Researcher: This site mixes greasy side chains with charges of both signs, across helices and loops. How does a binder cover the first without stranding the second? The target is a glutaredoxin-like protein from Glomeromycetes.

Target sequence: MSTPSMRRILLTLFTSKSCSLCVDAKNVIGHIPFDFEQKDVKAPENLNWFEMYKYDIPVLHLNDQFILKHRIEQDELEKILRKFKETGIVDQKK

Starting 87-residue minibinder: PSRAEILREIRYLQREIRENQMYIEMWRRKRRAARQLEQQFQGDEQQRQAARRFSSWVSLMLELREDRQADLLAMLREARAALRALA

The two are predicted to dock like this:
């Protein structure tokens, strides 16, 4: 059959309401062919995420690892996803 | 794993394969449209670059869906082999 299987991909977007950059990030993500979840950092259950990311939203994790913040650009996300597809390495920008 | 657990996994994988196939077909249609747009934009470099970025993104989305389908089919094959081994 075909080449060995693809690694699982979960994207987590940390957002808030009334955030224009968060709307832009969702438009970049579009119809994602993998698991996608959103966490509202202002929701009471997410106080830890609010304290961590309140000045950085939107924040995007790949498989629970930080990859992008603020202005989430399609070409940067594409590069990270292609590298993960090819190598299994999550390219975490610091 | 029990026979019942394996049968539940097989049903789950069959549902996932059907759903993913629908998305593969959707992304194939988008890829065809993206390629037509690339051919139409010859005079404006910004429009050509935007069309290329869209086409590249659509190709990646389709590749990920096709890779997932191959993985799901391999998992189904393994589950069916496990079921036969219990017989």
């Amino acid at each position: 059959m075909s080449t060995p299987s693809m690694r699982r991909i979960l994207l987590t977007l940390f957002t808030s309401k009334s955030c224009s950059l968060c709307v832009d990030a969702k438009n970049v993500i579009g119809h994602i062919p993998f698991d996608f979840e959103q966490k509202d950092v202002k929701a009471p259950e997410n106080l830890n995420w609010f304290e961590m990311y309140k000045y950085d939203i939107p924040v995007l994790h790949l498989n629970d690892q930080f990859i992008l913040k603020h202005r989430i650009e399609q070409d940067e996300l594409e590069k990270i996803l292609r590298k993960f597809k090819e190598t299994g390495i999550v390219d975490q920008k610091k | 794993p029990s026979r019942a657990e394996i049968l539940r996994e097989i049903r789950y994988l069959q549902r996932e394969i059907r759903e993913n196939q629908m998305y593969i077909e959707m992304w194939r249609r988008k890829r065809r449209a993206a390629r037509q747009l690339e051919q139409q934009f010859q005079g404006d470099e910004q429009q050509r670059q935007a069309a290329r970025r869209f086409s590249s993104w659509v190709s990646l989305m389709l590749e990920l869906r096709e890779d997932r389908q191959a993985d799901l089919l391999a998992m189904l094959r393994e589950a069916r082999a496990a079921l036969r081994a219990l017989a």

Modeller: Every structure and outcome here is computed, and none is measured. Initially the binder's second helix makes most of the contacts, laying Trp57, Leu60 and Leu64 against the target and pairing Glu63 and Asp67 with the target's Arg82 and Lys85. The best design so far is always the parent of the next.

Researcher: Would changing arginine 68 to tyrosine and methionine 75 to asparagine hurt the binder's grip?

Modeller: No, it is predicted to improve, so both changes stay. On the second helix, Arg68 only grazes the target's Pro33, and Met75 has no stable partner. Tyr68 lies against the target's Met6, Arg7 and Arg8, and Asn75 reaches Met6. A neutral ring plausibly suits that positive loop better than arginine, but the binder also shifts, gaining and losing contacts elsewhere, so neither change can take sole credit.

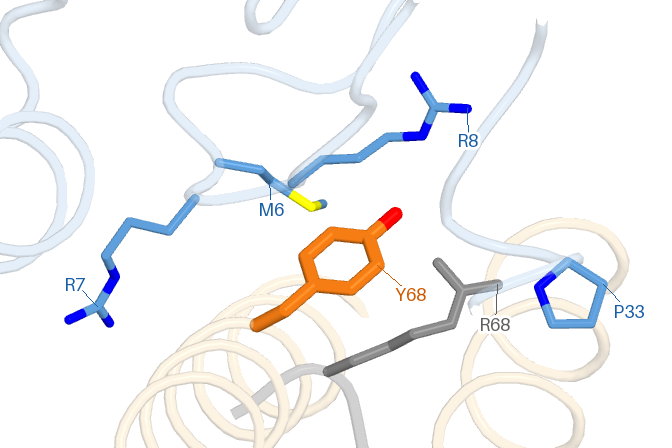
Arginine 68 to tyrosine, with the old side chain gray, the new one orange and the target's Met6, Arg7, Arg8 and Pro33 blue. These views use one predicted model apiece and draw its polar contacts as dashes; the text counts only contacts that most of the models share.

Researcher: Does the design with serine 59 to threonine and aspartate 67 to threonine hold on more tightly?

Modeller: Seemingly yes, by the predictions, and it becomes the parent. Position 59 makes no lasting contact either way. Thr67 gives up aspartate's salt bridges to the target's Arg7 and Lys85 but rests against both, while the binder's Glu63 picks up Lys85. Threonine may be cheaper to bury there, though this pair cannot separate the two changes.

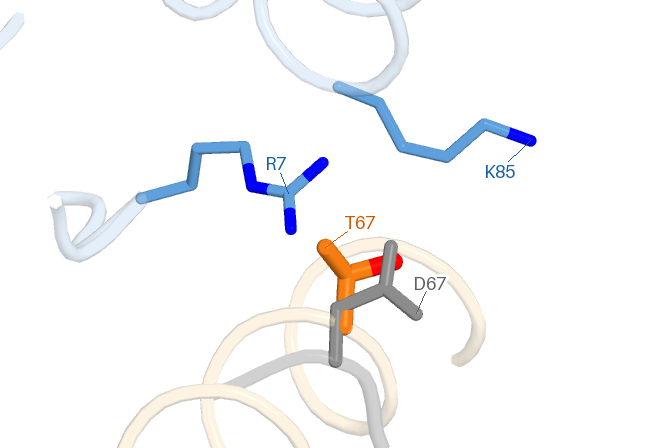
Aspartate 67 to threonine, beside the target's Arg7 and Lys85.

Researcher: Does aspartate 71 to threonine improve or worsen binding?

Modeller: It sharply worsens predicted binding, leaving no reliable pose. Asp71, on the second helix, touches the target's Met6 and holds Arg7 by both a salt bridge and a hydrogen bond to its backbone. Neutral threonine probably cannot replace that double hold.

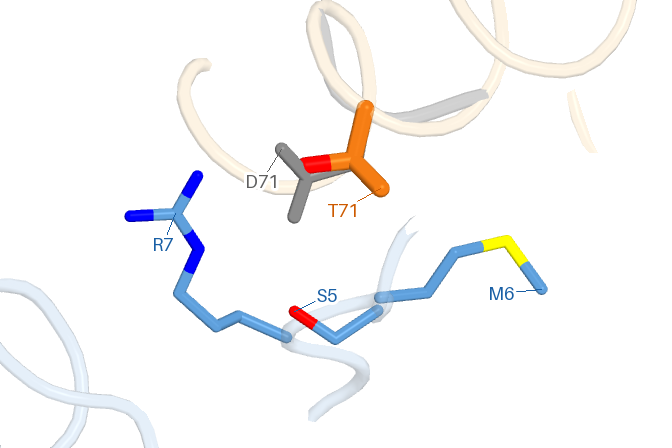
Aspartate 71 to threonine, overlaid on the parent's pose near the target's Ser5, Met6 and Arg7.

Researcher: What is the net effect of glutamate 16 to aspartate with tyrosine 23 to lysine?

Modeller: A large predicted loss, with no dependable placement. Both sit on the first helix, where Glu16 just brushes the target's Arg8 and Tyr23 has no consistent contact in this parent. Such sparse contacts don't explain the result.

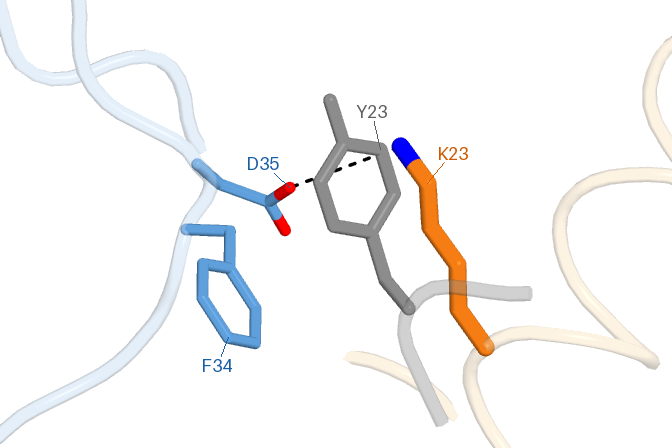
Tyrosine 23 to lysine, near the target's Phe34 and Asp35.

Researcher: Should methionine 26 to phenylalanine be carried forward?

Modeller: Yes, it boosts modelled binding and gives the new parent. From the first helix, Met26 touches the target's Ile32, whereas Phe26 lies against Pro33 and Phe34. Proline and aromatic rings make good partners for a flat ring, which may outweigh the contact that the binder's Trp57 loses with the target's Gln74.

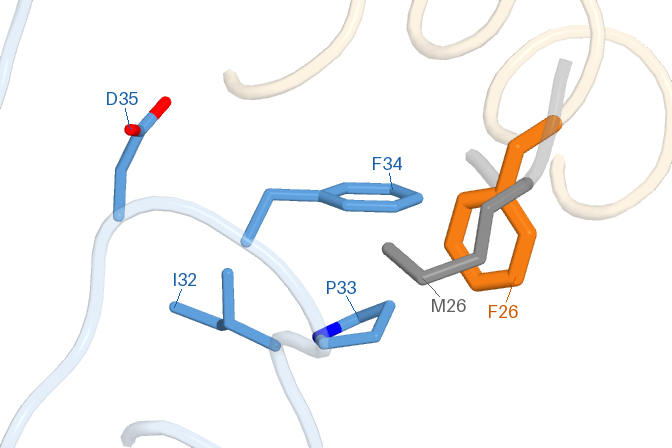
Methionine 26 to phenylalanine, along the target's loop from Ile32 to Asp35.

Researcher: Is the design with threonine 67 to aspartate a stronger or weaker binder than the parent?

Modeller: Much weaker, as predicted. Aspartate forms a salt bridge to the target's Lys85 but loses threonine's packing against it and Arg7. The binder's Phe26 also leaves the target's Phe34, and Glu63 loses its bridge to Arg82. This isolated reversal suggests that Thr67 contributed to the earlier gain.

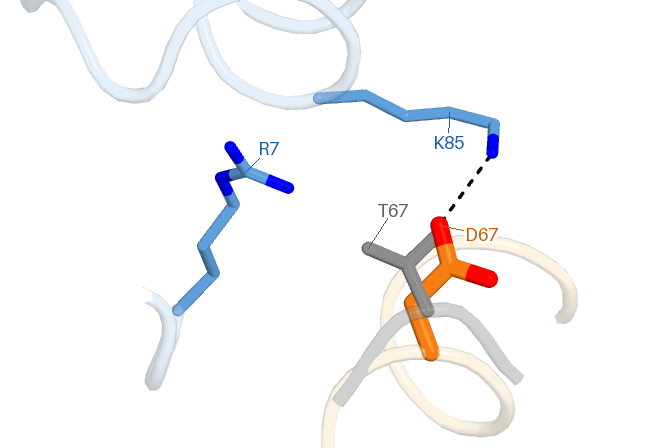
Threonine 67 to aspartate, with the target's Arg7 and Lys85.

Researcher: Would arginine 53 to asparagine hurt the grip?

Modeller: Yes, it is expected to weaken binding greatly, and no convincing pose emerges. Arg53, on the second helix, leans on the target's Gln74 and hydrogen-bonds to it through its own backbone. Asparagine keeps that backbone, so the long side chain may be what matters.

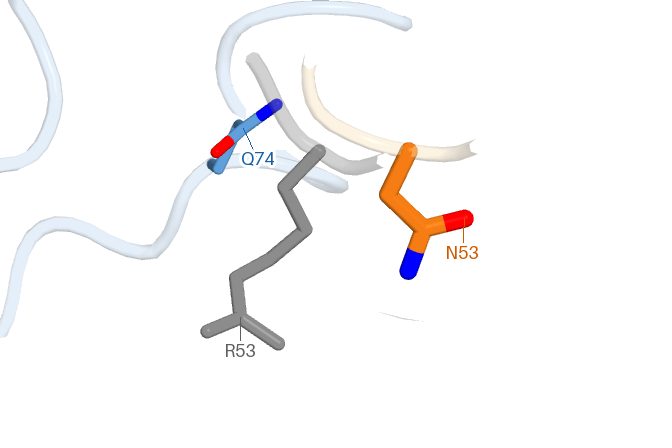
Arginine 53 to asparagine, overlaid on the parent's pose beside the target's Gln74.

Researcher: Does the design with arginine 53 to valine and leucine 60 to aspartate hold on more tightly?

Modeller: Seemingly not; its predicted grip loosens drastically, and its position is uncertain. Valine again shortens residue 53. Leu60 nestles against the target's Glu78, Leu81 and Arg82, where aspartate would put a charge beside a leucine and another acid. Either change could be responsible.

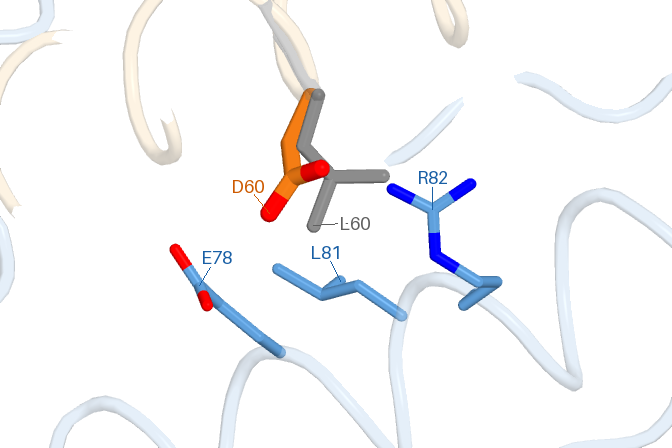
Leucine 60 to aspartate, overlaid on the parent's pose among the target's Glu78, Leu81 and Arg82.

Researcher: Do serine 56 to asparagine and leucine 72 to tyrosine improve or worsen binding?

Modeller: They worsen it severely in the predictions, which find no trustworthy pose. On the parent's second helix, Ser56 hydrogen-bonds to the target's Glu78, and Leu72 touches Met6. Both replacements are larger and might crowd their partners, but their effects cannot be separated.

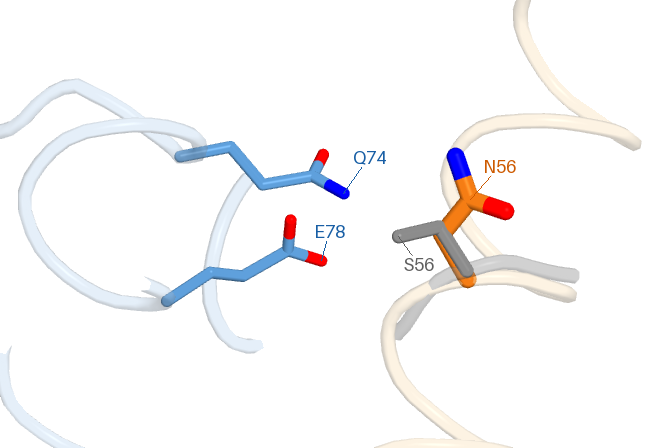
Serine 56 to asparagine, overlaid on the parent's pose near the target's Gln74 and Glu78.

Researcher: What is the net effect of leucine 64 to alanine?

Modeller: A heavy loss in computed binding, without a settled pose. Leu64 fills the space between the target's Ile9, Leu81 and Lys85. Alanine's lone methyl would probably leave a hollow in this largely hydrophobic patch.

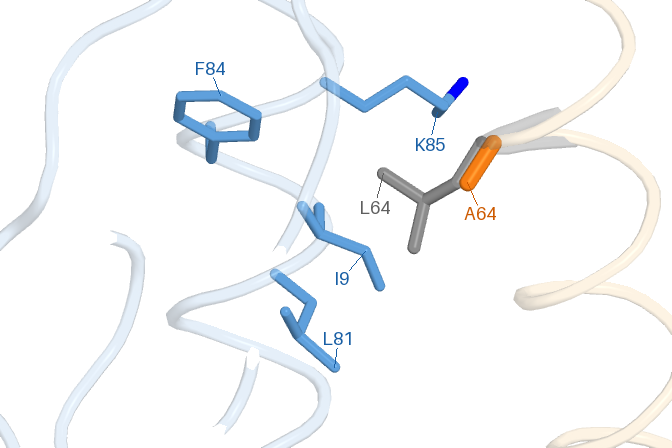
Leucine 64 to alanine, overlaid on the parent's pose by the target's Ile9, Leu81, Phe84 and Lys85.

Researcher: Should tryptophan 57 to phenylalanine be kept?

Modeller: No, it badly undermines predicted binding, and the complex cannot be placed with confidence. Trp57 sits against the target's Ile29, Ile32, Leu77, Glu78 and Leu81, and hydrogen-bonds to the backbone of Ile29. Phenylalanine is smaller and lacks the ring NH, so it likely sacrifices both fit and that bond.

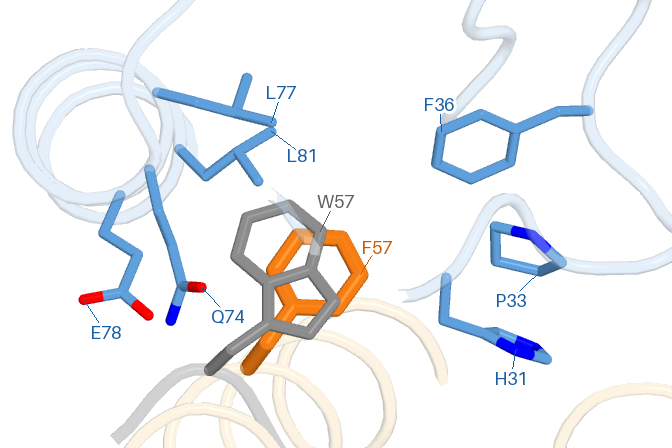
Tryptophan 57 to phenylalanine, with target residues including His31, Pro33, Leu77, Glu78 and Leu81.

Researcher: Is the design with tyrosine 23 to lysine alone stronger or weaker than the parent?

Modeller: Stronger in the predictions, so it takes over as parent. Tyr23 by now touches the target's Phe34. Lysine preserves that contact and adds a salt bridge to Asp35, a plausible source of the gain, while the binder's Trp27 also reaches Phe34. That casts suspicion on glutamate 16 to aspartate in the earlier pair, although the parent differed then.

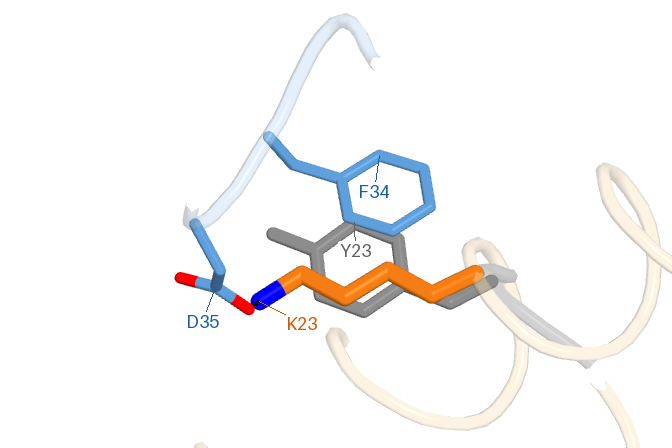
Tyrosine 23 to lysine, alongside the target's Phe34 and Asp35.

Researcher: Would alanine 74 to glutamate hurt the grip?

Modeller: No, predicted binding holds about steady, and the parent stays. The binder's Ala74, on the second helix, touches the target's Pro4, while glutamate finds no regular partner. The binder's Asp71 also loses touch with the target's Ser5. These peripheral contacts seem to count for little.

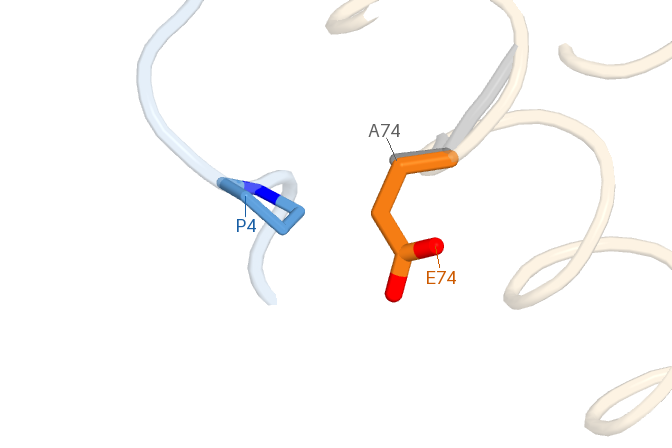
Alanine 74 to glutamate, near the target's Pro4.

Researcher: Does the design with lysine 23 to glutamate and alanine 74 to arginine hold on more tightly?

Modeller: Seemingly not; the modelled grip is far looser, with no credible pose. Glutamate would face the target's Asp35 with a like charge, replacing a salt bridge with repulsion. Arginine near the target's Pro4 and its positive loop could also contribute.

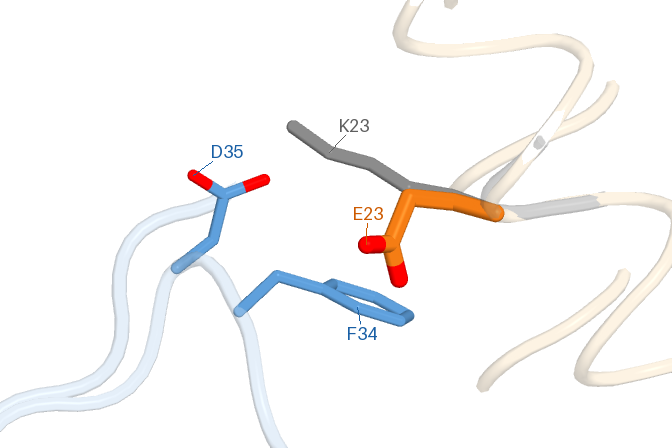
Lysine 23 to glutamate, overlaid on the parent's pose by the target's Phe34 and Asp35.

Researcher: With Lys23 in place, does threonine 67 to aspartate improve or worsen binding?

Modeller: It again greatly worsens predicted binding. This time aspartate both touches and forms salt bridges with the target's Arg7 and Lys85. However, the binder's Glu63 loses its bridge to Lys85, Leu13 leaves the target's Met6, and Arg65 stops packing against Phe34. In both reversals Glu63 loses a bridge, so an acid one turn away may disturb it.

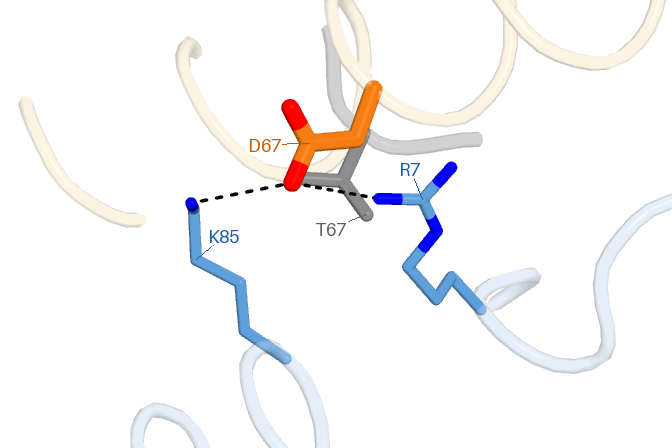
Threonine 67 to aspartate, next to the target's Arg7 and Lys85.

Researcher: What is the net effect of tryptophan 27 to isoleucine?

Modeller: A predicted loss, though a milder one, so the parent stands. From the first helix, either residue touches the target's Ile32 and Phe34. The binder's Phe54 and Met61 gain contacts with the target's His31 and Ile32, but Trp57 loses its hydrogen bond to the Ile29 backbone. The larger ring may help keep Trp57 seated.

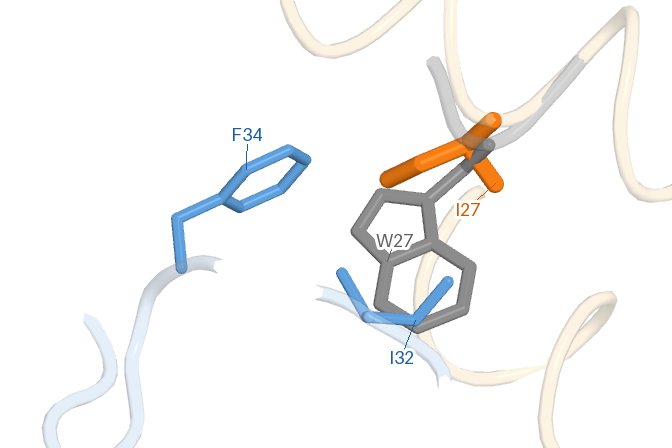
Tryptophan 27 to isoleucine, against the target's Ile32 and Phe34.

Researcher: Which design comes out best overall?

Modeller: The one carrying Lys23, Phe26, Thr59, Thr67, Tyr68 and Asn75. It is predicted to bind far better than the start, with a confidently modelled interface.

Final sequence: PSRAEILREIRYLQREIRENQMKIEFWRRKRRAARQLEQQFQGDEQQRQAARRFSSWVTLMLELRETYQADLLANLREARAALRALA

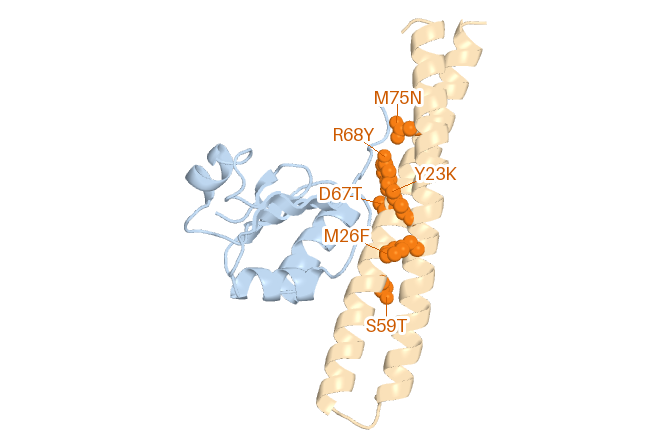
The whole final complex, with the target pale blue, the binder pale orange and side chains that differ from the start as orange spheres.

Researcher: What does this target want from a binder?

Modeller: The predictions favor a hydrophobic core on the second helix: Trp57, with its hydrogen bond to the target's backbone, and a full-sized Leu64, with Leu60 probably helping. On the first helix, they favor aromatic rings at 26 and 27 against the target's loop from Ile32 to Phe34, and Lys23 facing Asp35. Along the target's Met6 and Arg7, they favor Asp71 and neutral Thr67, with Tyr68 and Asn75 supported only as a pair. The long Arg53 is preferred beside the target's Gln74.

They argue against shrinking 27, 53, 57 or 64, removing the acid at 71 or restoring one at 67. Acids at 23 and 60 are suspect too, though each appears only alongside another change. Opposite charges help selectively here, and an extra salt bridge can accompany weaker predicted binding when neighbouring contacts give way.